How does a nanobody cover a surface that is greasy in one place and polar right beside it? The site on this target, an MBL fold metallo-hydrolase from Streptomyces (possibly just one domain of it), combines strands rich in aliphatic and aromatic side chains with loops carrying serine, aspartate and histidine. Nonpolar groups benefit from leaving water, whereas polar groups need new partners once buried.

Target sequence: MPPLSLTVLGTASPHPAPGRPCSGYLLRGGGAEVWVDAGPGTFAELQRHTDPSRLTAIWISHLHADHSADLLAAVYAFAYGGH

Starting nanobody: EVQLVESGGGVVQPGGSLRLSCAASGSISDRDVLAWYRQAPGKQRELVALIFGRDFIDSADSVKGRFTISRVNAKDTVYLQMNSLRPEDTALYYCYMLDRRSSSLPKYWGQGTLVTVSS

Modelled complex:
């Protein structure tokens, strides 16, 4: 089980920049892996830290695109990418 | 916009217990990431415990089984229950909040409360 960590995936607003995803965080610990906010670029950054199939929850604080747009990429990956 | 004020630090003998409190000047909710960090003399600040929602509650391996984070949203307060304290737990303890309600995702830190574990 991974040790407790809070990983910043991105904080850019209102749009991503090279190497700077929009809002997103990864919490790991206690048997859980939680992706908190899915702004543009955060799904790619998430995959540098964990396998998306290990996620136990996804939490979106705002429906604005800079917090949620990569959720579509994740749904596509889960539906078609064998996760 | 949110101020965090820690209290409950002090001097305690090894094996003792302390409960740290962190009062927030604004409301807290299950949407916020709330944590305690500590910084011992000459060391980097380290994450000690974190709570998010009702389902994510954990503490660092170095304090697991001894420290427990909790929150009471109605009181806008975060707690750290510290049991079986050891000299290596001596540090300045900081409350941390990642406010998830604002699109800018502001981070807030308290000023810290000192815990000294010595005989």
């Amino acid at each position: 089980m991974p040790p407790l960590s809070l990983t910043v995936l991105g904080t850019a607003s209102p749009h991503p920049a090279p190497g700077r995803p929009c809002s997103g965080y990864l919490l790991r610990g206690g048997g859980a892996e939680v992706w908190v906010d899915a702004g543009p670029g955060t799904f790619a950054e998430l995959q540098r830290h964990t396998d998306p199939s290990r996620l136990t929850a996804i939490w979106i604080s705002h429906l604005h695109a800079d917090h949620s747009a990569d959720l579509l990429a994740a749904v596509y990956a889960f539906a078609y990418g064998g996760h | 916009e949110v101020q965090l004020v820690e209290s409950g630090g002090g001097v305690v003998q090894p094996g003792g217990s302390l409960r740290l409190s962190c009062a927030a000047s604004g409301s807290i909710s299950d949407r916020d990431v709330l944590a305690w960090y500590r910084q011992a003399p000459g060391k980097q600040r380290e994450l000690v415990a974190l709570i998010f929602g009702r389902d994510f509650i954990d503490s660092a391996d170095s304090v697991k089984g001894r420290f427990t984070i909790s929150r009471v949203n109605a009181k806008d307060t975060v707690y750290l229950q510290m049991n079986s304290l050891r000299p290596e737990d001596t540090a300045l303890y900081y409350c941390y909040m990642l406010d998830r309600r604002s699109s800018s995702l502001p981070k807030y830190w308290g000023q810290g409360t000192l815990v000294t574990v010595s005989s």

Every structure and outcome here is a prediction, and none comes from a binding experiment. Residues are numbered sequentially along each chain, not by an antibody scheme, and belong to the nanobody unless marked as the target's. The starting design cannot be placed on the target with confidence.

## Mutant 1: R100Y

R100 lies in CDR3, with no partners that can yet be assigned. What happens when its positive charge gives way to an aromatic ring?

Result: The mutant scores below the starting design. Its placement is also uncertain, so contacts offer no explanation.

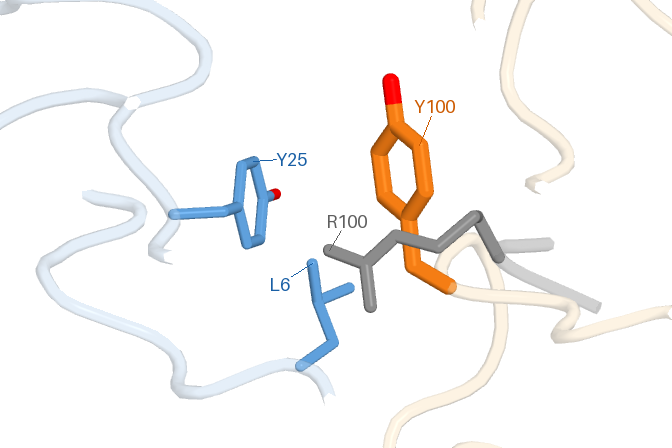
R100Y near target L6 and Y25, with the old binder overlaid on the new pose, the old side chain gray, the new one orange and target residues blue. These views use one predicted model apiece and draw its polar contacts as dashes; some don't hold up in repeat predictions, and the text doesn't count them.

## Mutant 2: F52M

The partners of F52, in CDR2, are likewise unknown. Can flexible methionine stand in for its rigid ring?

Result: This one also scores below the start. Neither design has a reliable pose from which to read a cause.

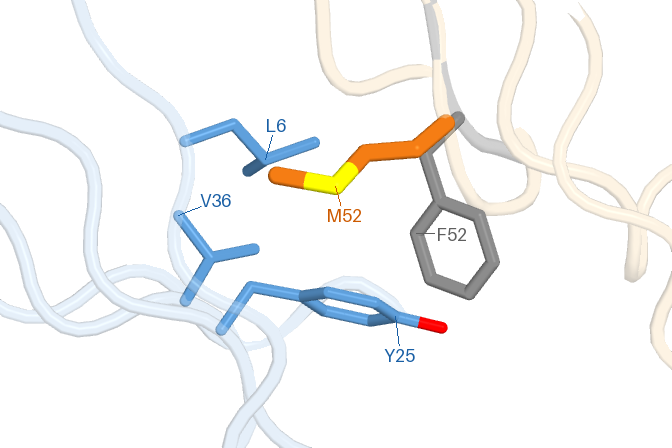
F52M near target L6, Y25 and V36, with the old binder overlaid on the new pose.

## Mutant 3: L105R

L105 is a greasy CDR3 residue, also without assignable contacts. What does a charged arginine do here?

Result: The mutant scores above the start and becomes the best design so far. The nanobody now has a defined pose, although R105 makes no lasting contact with the target. The effect may be indirect, perhaps through the shape of CDR3.

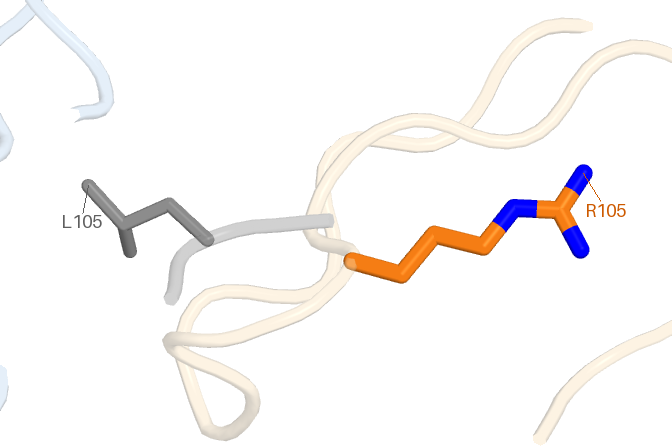
L105R, with the old binder overlaid on the new pose and no target residue close enough to draw.

## Mutant 4: F56W+D58R+R100E

With L105R in place, F56 in CDR2 lies against target L4, L27, R28, G29, A32 and V34. Nearby D58 meets target L4 and G29 and hydrogen-bonds to the backbone of target G30. R100 touches target V36, W59 and S61 and forms a salt bridge with target D37. How do a larger ring and two charge reversals fare?

Result: The combination scores far below the best design so far and loses its defined pose. E100 may repel target D37, but the three replacements cannot be judged separately.

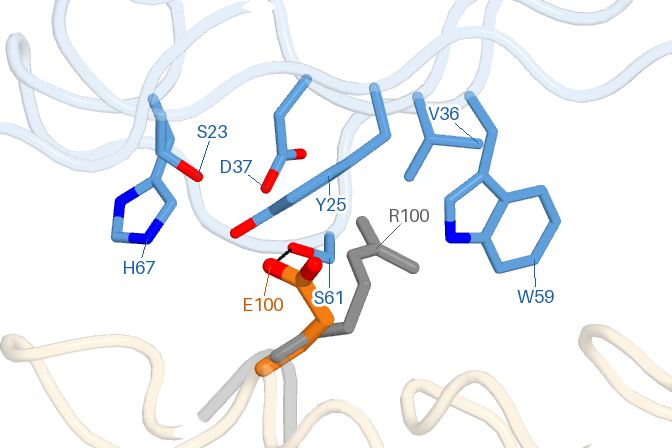
R100E among target residues including V36, D37, W59 and S61.

## Mutant 5: F52M alongside R105

F52 now rests on target L27, V36 and W59, a hydrophobic patch on the strands. Does methionine suit this setting?

Result: It scores far below the best design so far, with no dependable placement. Greasiness alone seems insufficient, and the flat ring may fit the patch better than a flexible chain.

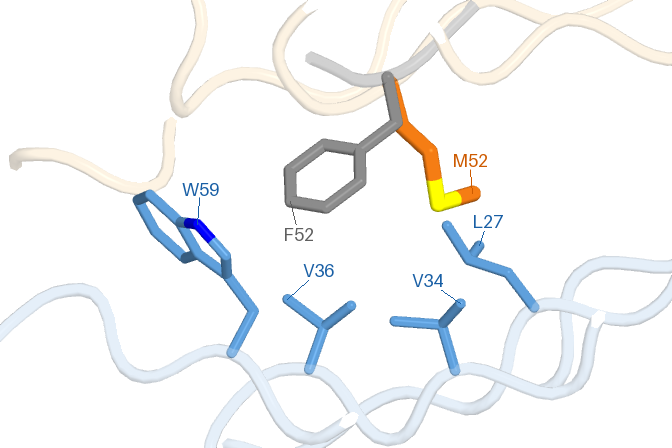
F52M overlaid on the earlier pose, beside target L27, V34, V36 and W59.

## Mutant 6: S103Q

S103 in CDR3 only grazes target S13 and H67. Does glutamine's longer polar reach make a difference?

Result: The mutant scores about level with the best design so far, and serine stays. Q103 finds no consistent partner, suggesting that the extra length adds little.

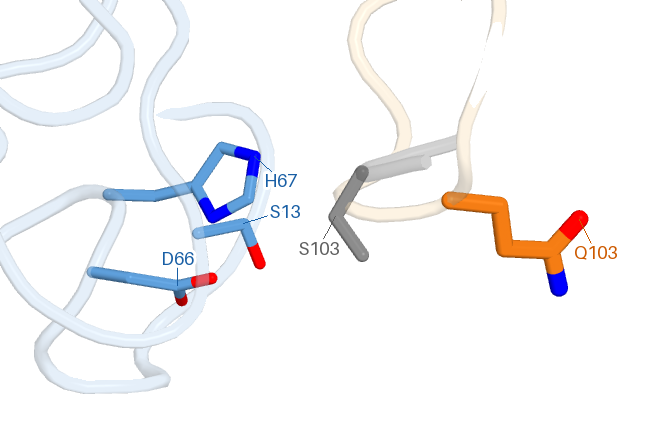
S103Q near target S13, D66 and H67.

## Mutant 7: F52V

Can compact, branched valine take over from the F52 ring against target L27, V36 and W59?

Result: Valine scores below the best design so far and leaves the pose uncertain. Losing the ring is again a plausible cause. Size alone is not, since the larger methionine costs more.

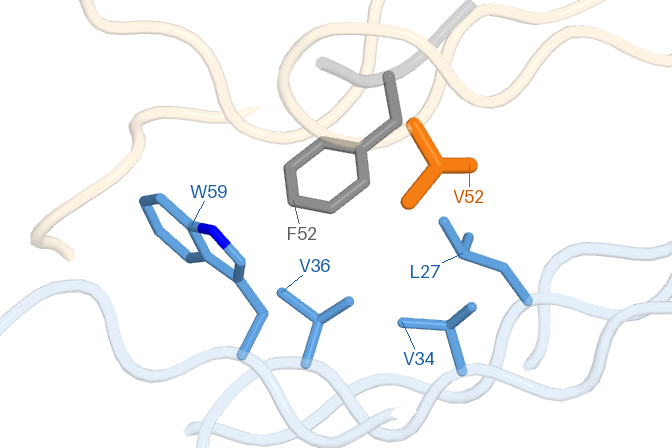
F52V overlaid on the earlier pose, beside target L27, V34, V36 and W59.

## Mutant 8: L98N

L98 in CDR3 leans on target Y25. What if it becomes asparagine, similar in size but polar?

Result: The mutant scores far below the best design so far and cannot be placed reliably. An amide probably pays more than leucine to shed water beside the tyrosine ring.

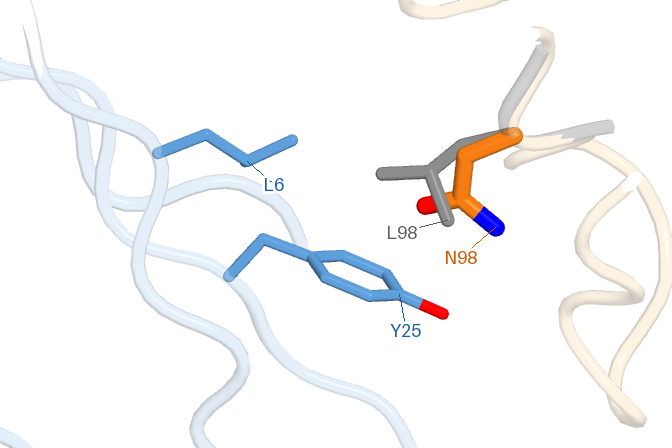
L98N overlaid on the earlier pose, near target L6 and Y25.

## Mutant 9: L98Y

Aromatic rings often pair with each other. Can tyrosine replace L98 against target Y25?

Result: Tyrosine also scores far below the best design so far, without a trustworthy pose. Together with asparagine, this suggests a position that needs both nonpolar character and modest bulk.

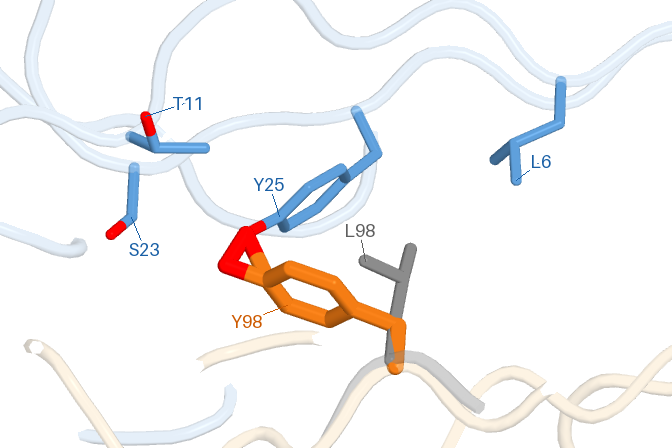
L98Y near target L6, T11, S23 and Y25.

## Mutant 10: R31V

R31 in CDR1 lies against target W59. How does a short hydrophobic valine compare?

Result: It scores far below the best design so far, and the placement becomes unclear. Arginine can lay its long chain and flat, charged tip along a tryptophan ring, which valine probably cannot mimic.

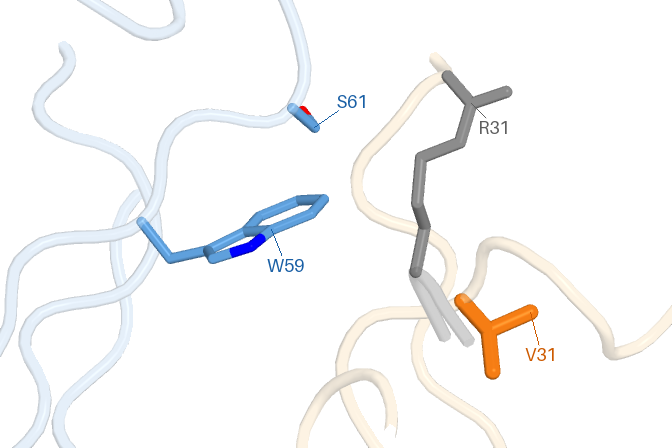
R31V overlaid on the earlier pose, near target W59 and S61.

## Mutant 11: L50F

L50 in CDR2 nestles among target L4, L6 and L27. What does phenylalanine bring to this leucine cluster?

Result: The mutant scores far below the best design so far, with no convincing pose. The ring is suitably greasy but may be too wide or rigid for the space.

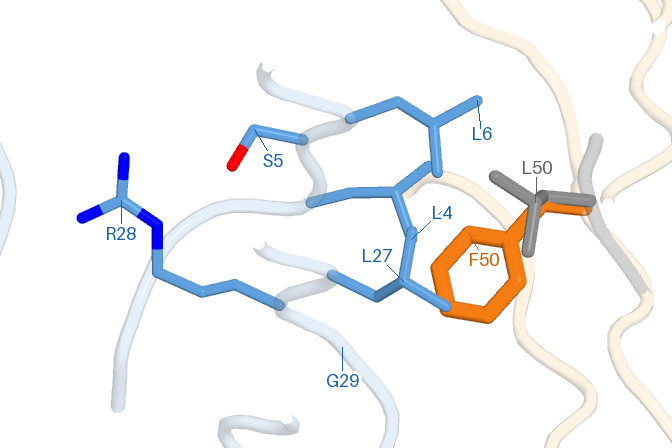
L50F among target residues including L4, L6 and L27.

## Mutant 12: V33Y+L50I+F56I

V33 in CDR1 brushes target L6 and L27, L50 sits in the leucine cluster, and F56 covers the target patch around L27 and G29. Can bulk be redistributed among them?

Result: The trio scores far below the best design so far and has no clear placement. Crowding at 33, altered branching at 50 or the missing ring at 56 could each contribute.

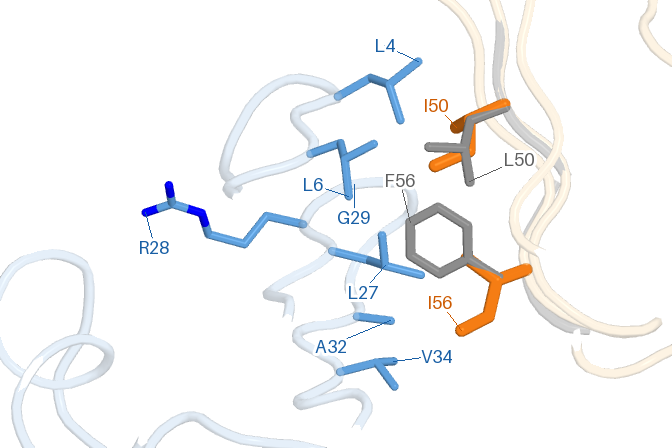
F56I and L50I overlaid on the earlier pose, near target residues including L4, L6, L27 and V34.

## Mutant 13: S59M

S59 in CDR2 makes only glancing contact with target L4. What happens with a longer, greasier methionine?

Result: It scores far below the best design so far, and the pose is no longer reliable. Serine's faint contact does not explain so large a drop.

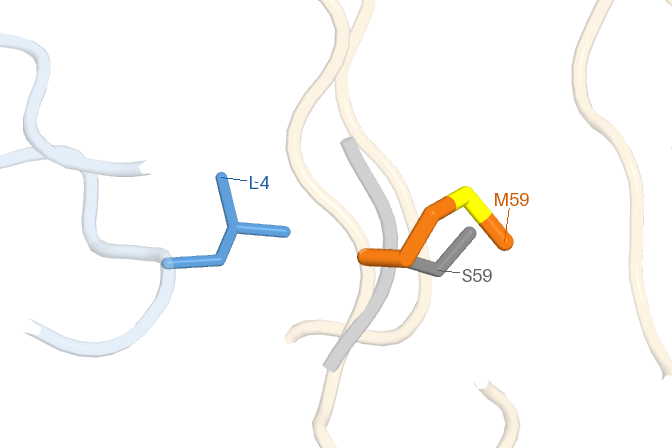
S59M overlaid on the earlier pose, beside target L4.

## Mutant 14: R100P

R100 touches target V36, W59 and S61 and pairs its charge with target D37. What follows from replacing it with small, neutral proline?

Result: The mutant scores above the best design so far, and R100P is carried forward with L105R. P100 sits against target Y25, V36 and S61, with a backbone hydrogen bond to target H67. R101 now meets target S61, and S103 hydrogen-bonds to target D66 and H67. Proline restricts the backbone, so it may hold CDR3 in a shape whose new contacts outweigh the lost salt bridge.

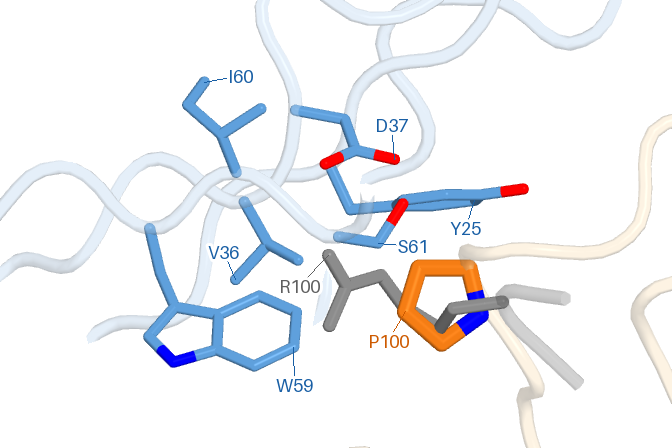
R100P among target residues including Y25, V36, D37 and S61.

## Mutant 15: V33G

In the updated design, V33 rests against target L27. Can its side chain be removed?

Result: Glycine scores far below the best design so far, leaving the placement in doubt. It may open a gap at the interface or loosen the nanobody's own backbone.

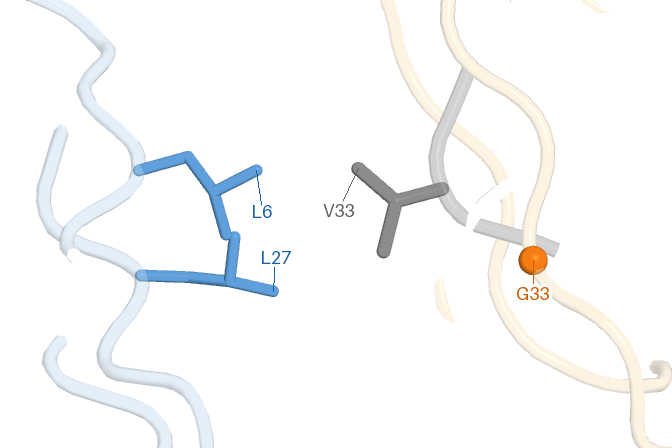
V33G near target L6 and L27.

## Mutant 16: L50V+F52H+S59T

L50 contacts the target's leucine cluster, F52 covers target L27, V36 and W59, and S59 skims target L4. How does CDR2 fare with a shorter chain, a polar ring and an added methyl group?

Result: The mutant scores far below the best design so far, and the pose shifts. V50 retains only target L27, while T59 still skims target L4. H52 meets target Y25, V36 and S61 and hydrogen-bonds to target D37 and S61. R31 leaves target W59 for target H62, with hydrogen bonds to target H64 and H67. V33 loses target L27, and F56 loses target L4. The new polar contacts apparently fail to repay the lost hydrophobic packing, though no single replacement can be blamed.

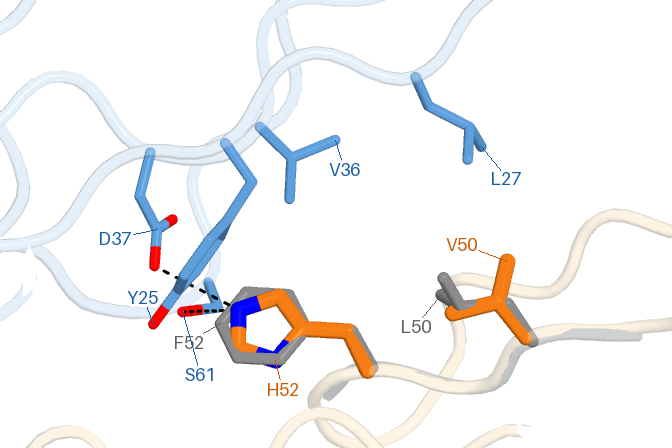
F52H and L50V near target Y25, L27, V36, D37 and S61, with the old binder overlaid on the new pose.

## Mutant 17: F56E

F56 spans target L4, L27, R28, G29, A32 and V34. With an arginine among those neighbours, does glutamate fit?

Result: It scores far below the best design so far and yields no dependable pose. The patch is mostly nonpolar, so a carboxylate probably makes a poor substitute for the ring.

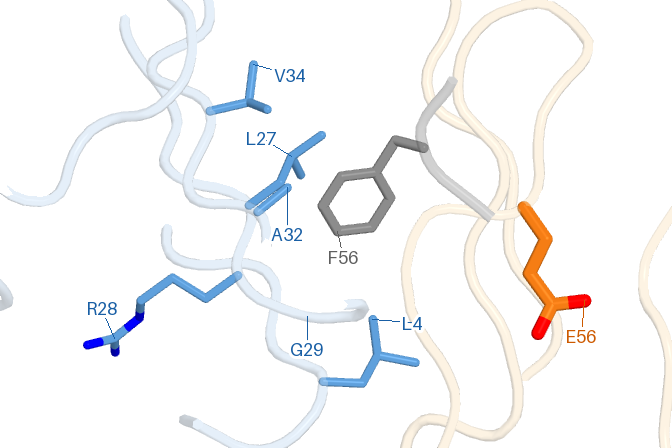
F56E overlaid on the earlier pose, near target L4, L27, R28, G29, A32 and V34.

## Mutant 18: D55I+I57R+K107M

D55 and I57 in CDR2 have no persistent target partners, and K107 in CDR3 just reaches target V8. What if two charged residues turn greasy while a greasy one gains a charge?

Result: The combination scores above the best design so far, and all three replacements are kept. I55 lies against target W59 and M107 against target V8, while R57 has no regular partner. Meanwhile V33 loses target L27, L50 loses target L4 and F56 loses target V34. Wider hydrophobic coverage plausibly explains the gain, but the credit belongs to the set.

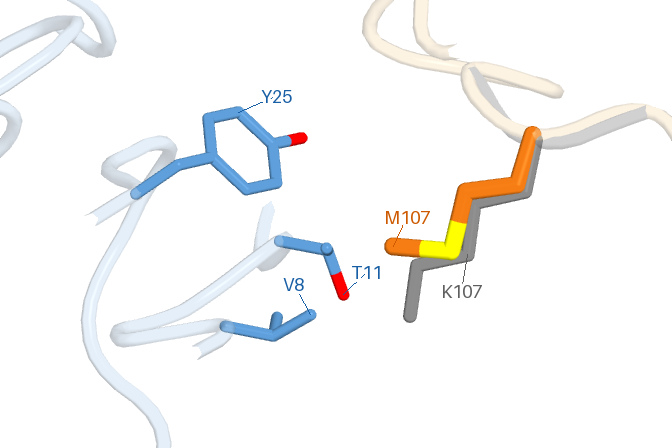
K107M near target V8, T11 and Y25.

## Mutant 19: R101V

R101, next to the CDR3 proline, rests on target S61. Can valine fill that role?

Result: The mutant scores far below the best design so far, with its placement unresolved. A short, branched side chain may suit this polar target loop poorly, or may disturb the shape of CDR3.

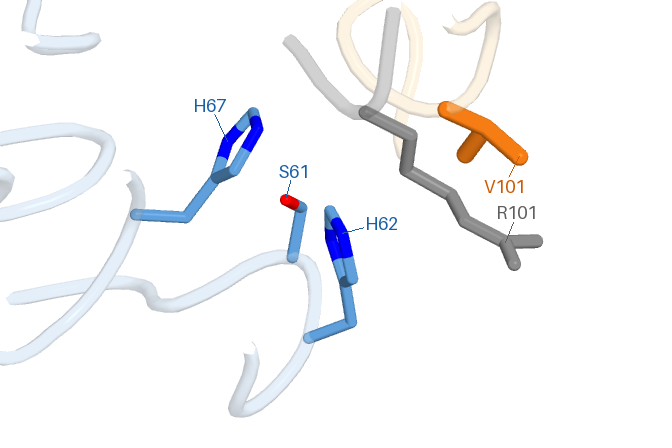
R101V overlaid on the earlier pose, near target S61, H62 and H67.

## The overall best design

Mutant 18, carrying D55I+I57R+R100P+L105R+K107M, is the best overall. It scores far above the start, and its interface is predicted with moderate confidence.

Final sequence: EVQLVESGGGVVQPGGSLRLSCAASGSISDRDVLAWYRQAPGKQRELVALIFGRIFRDSADSVKGRFTISRVNAKDTVYLQMNSLRPEDTALYYCYMLDPRSSSRPMYWGQGTLVTVSS

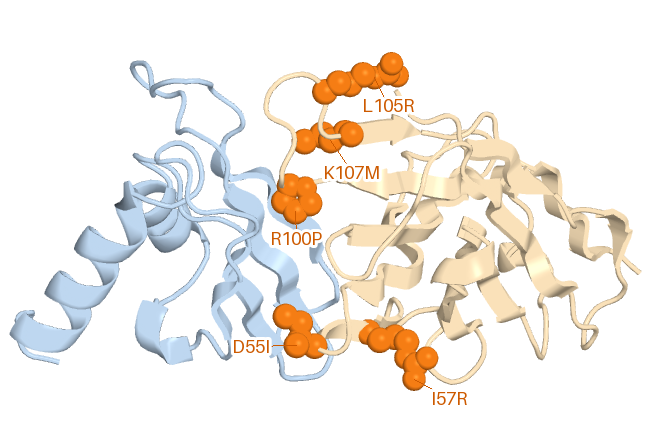
The final complex, with the target pale blue, the nanobody pale orange and side chains that differ from the start as orange spheres.

## What this target wants

The predictions favor a closely fitted hydrophobic face over the target's strands. That means phenylalanine at 52 against target L27, V36 and W59, phenylalanine at 56 around target L4 and L27, and leucines at 50 and 98 reaching target L6, L27 and Y25. Framework L47 and CDR3 Y96 extend this face, though neither is tested by replacement. A long arginine at 31 suits target W59, and nonpolar I55 and M107, favored as a set with R57, add coverage of target W59 and V8.

At the target's loops, the predictions favor well-placed hydrogen bonds: D58 to the backbone of target G30, and S103 to target D66 and H67. The shape of CDR3 seems to matter more than a salt bridge to target D37, with proline preferred at 100 and arginine at 101 and 105.

They disfavor removing the rings at 52 and 56, putting aromatic bulk at 50 or 98, making 56 or 98 polar, shortening 31, 33 or 101, and placing methionine at 59. Extra hydrogen bonds appear to be a poor trade when they come at the expense of the hydrophobic fit.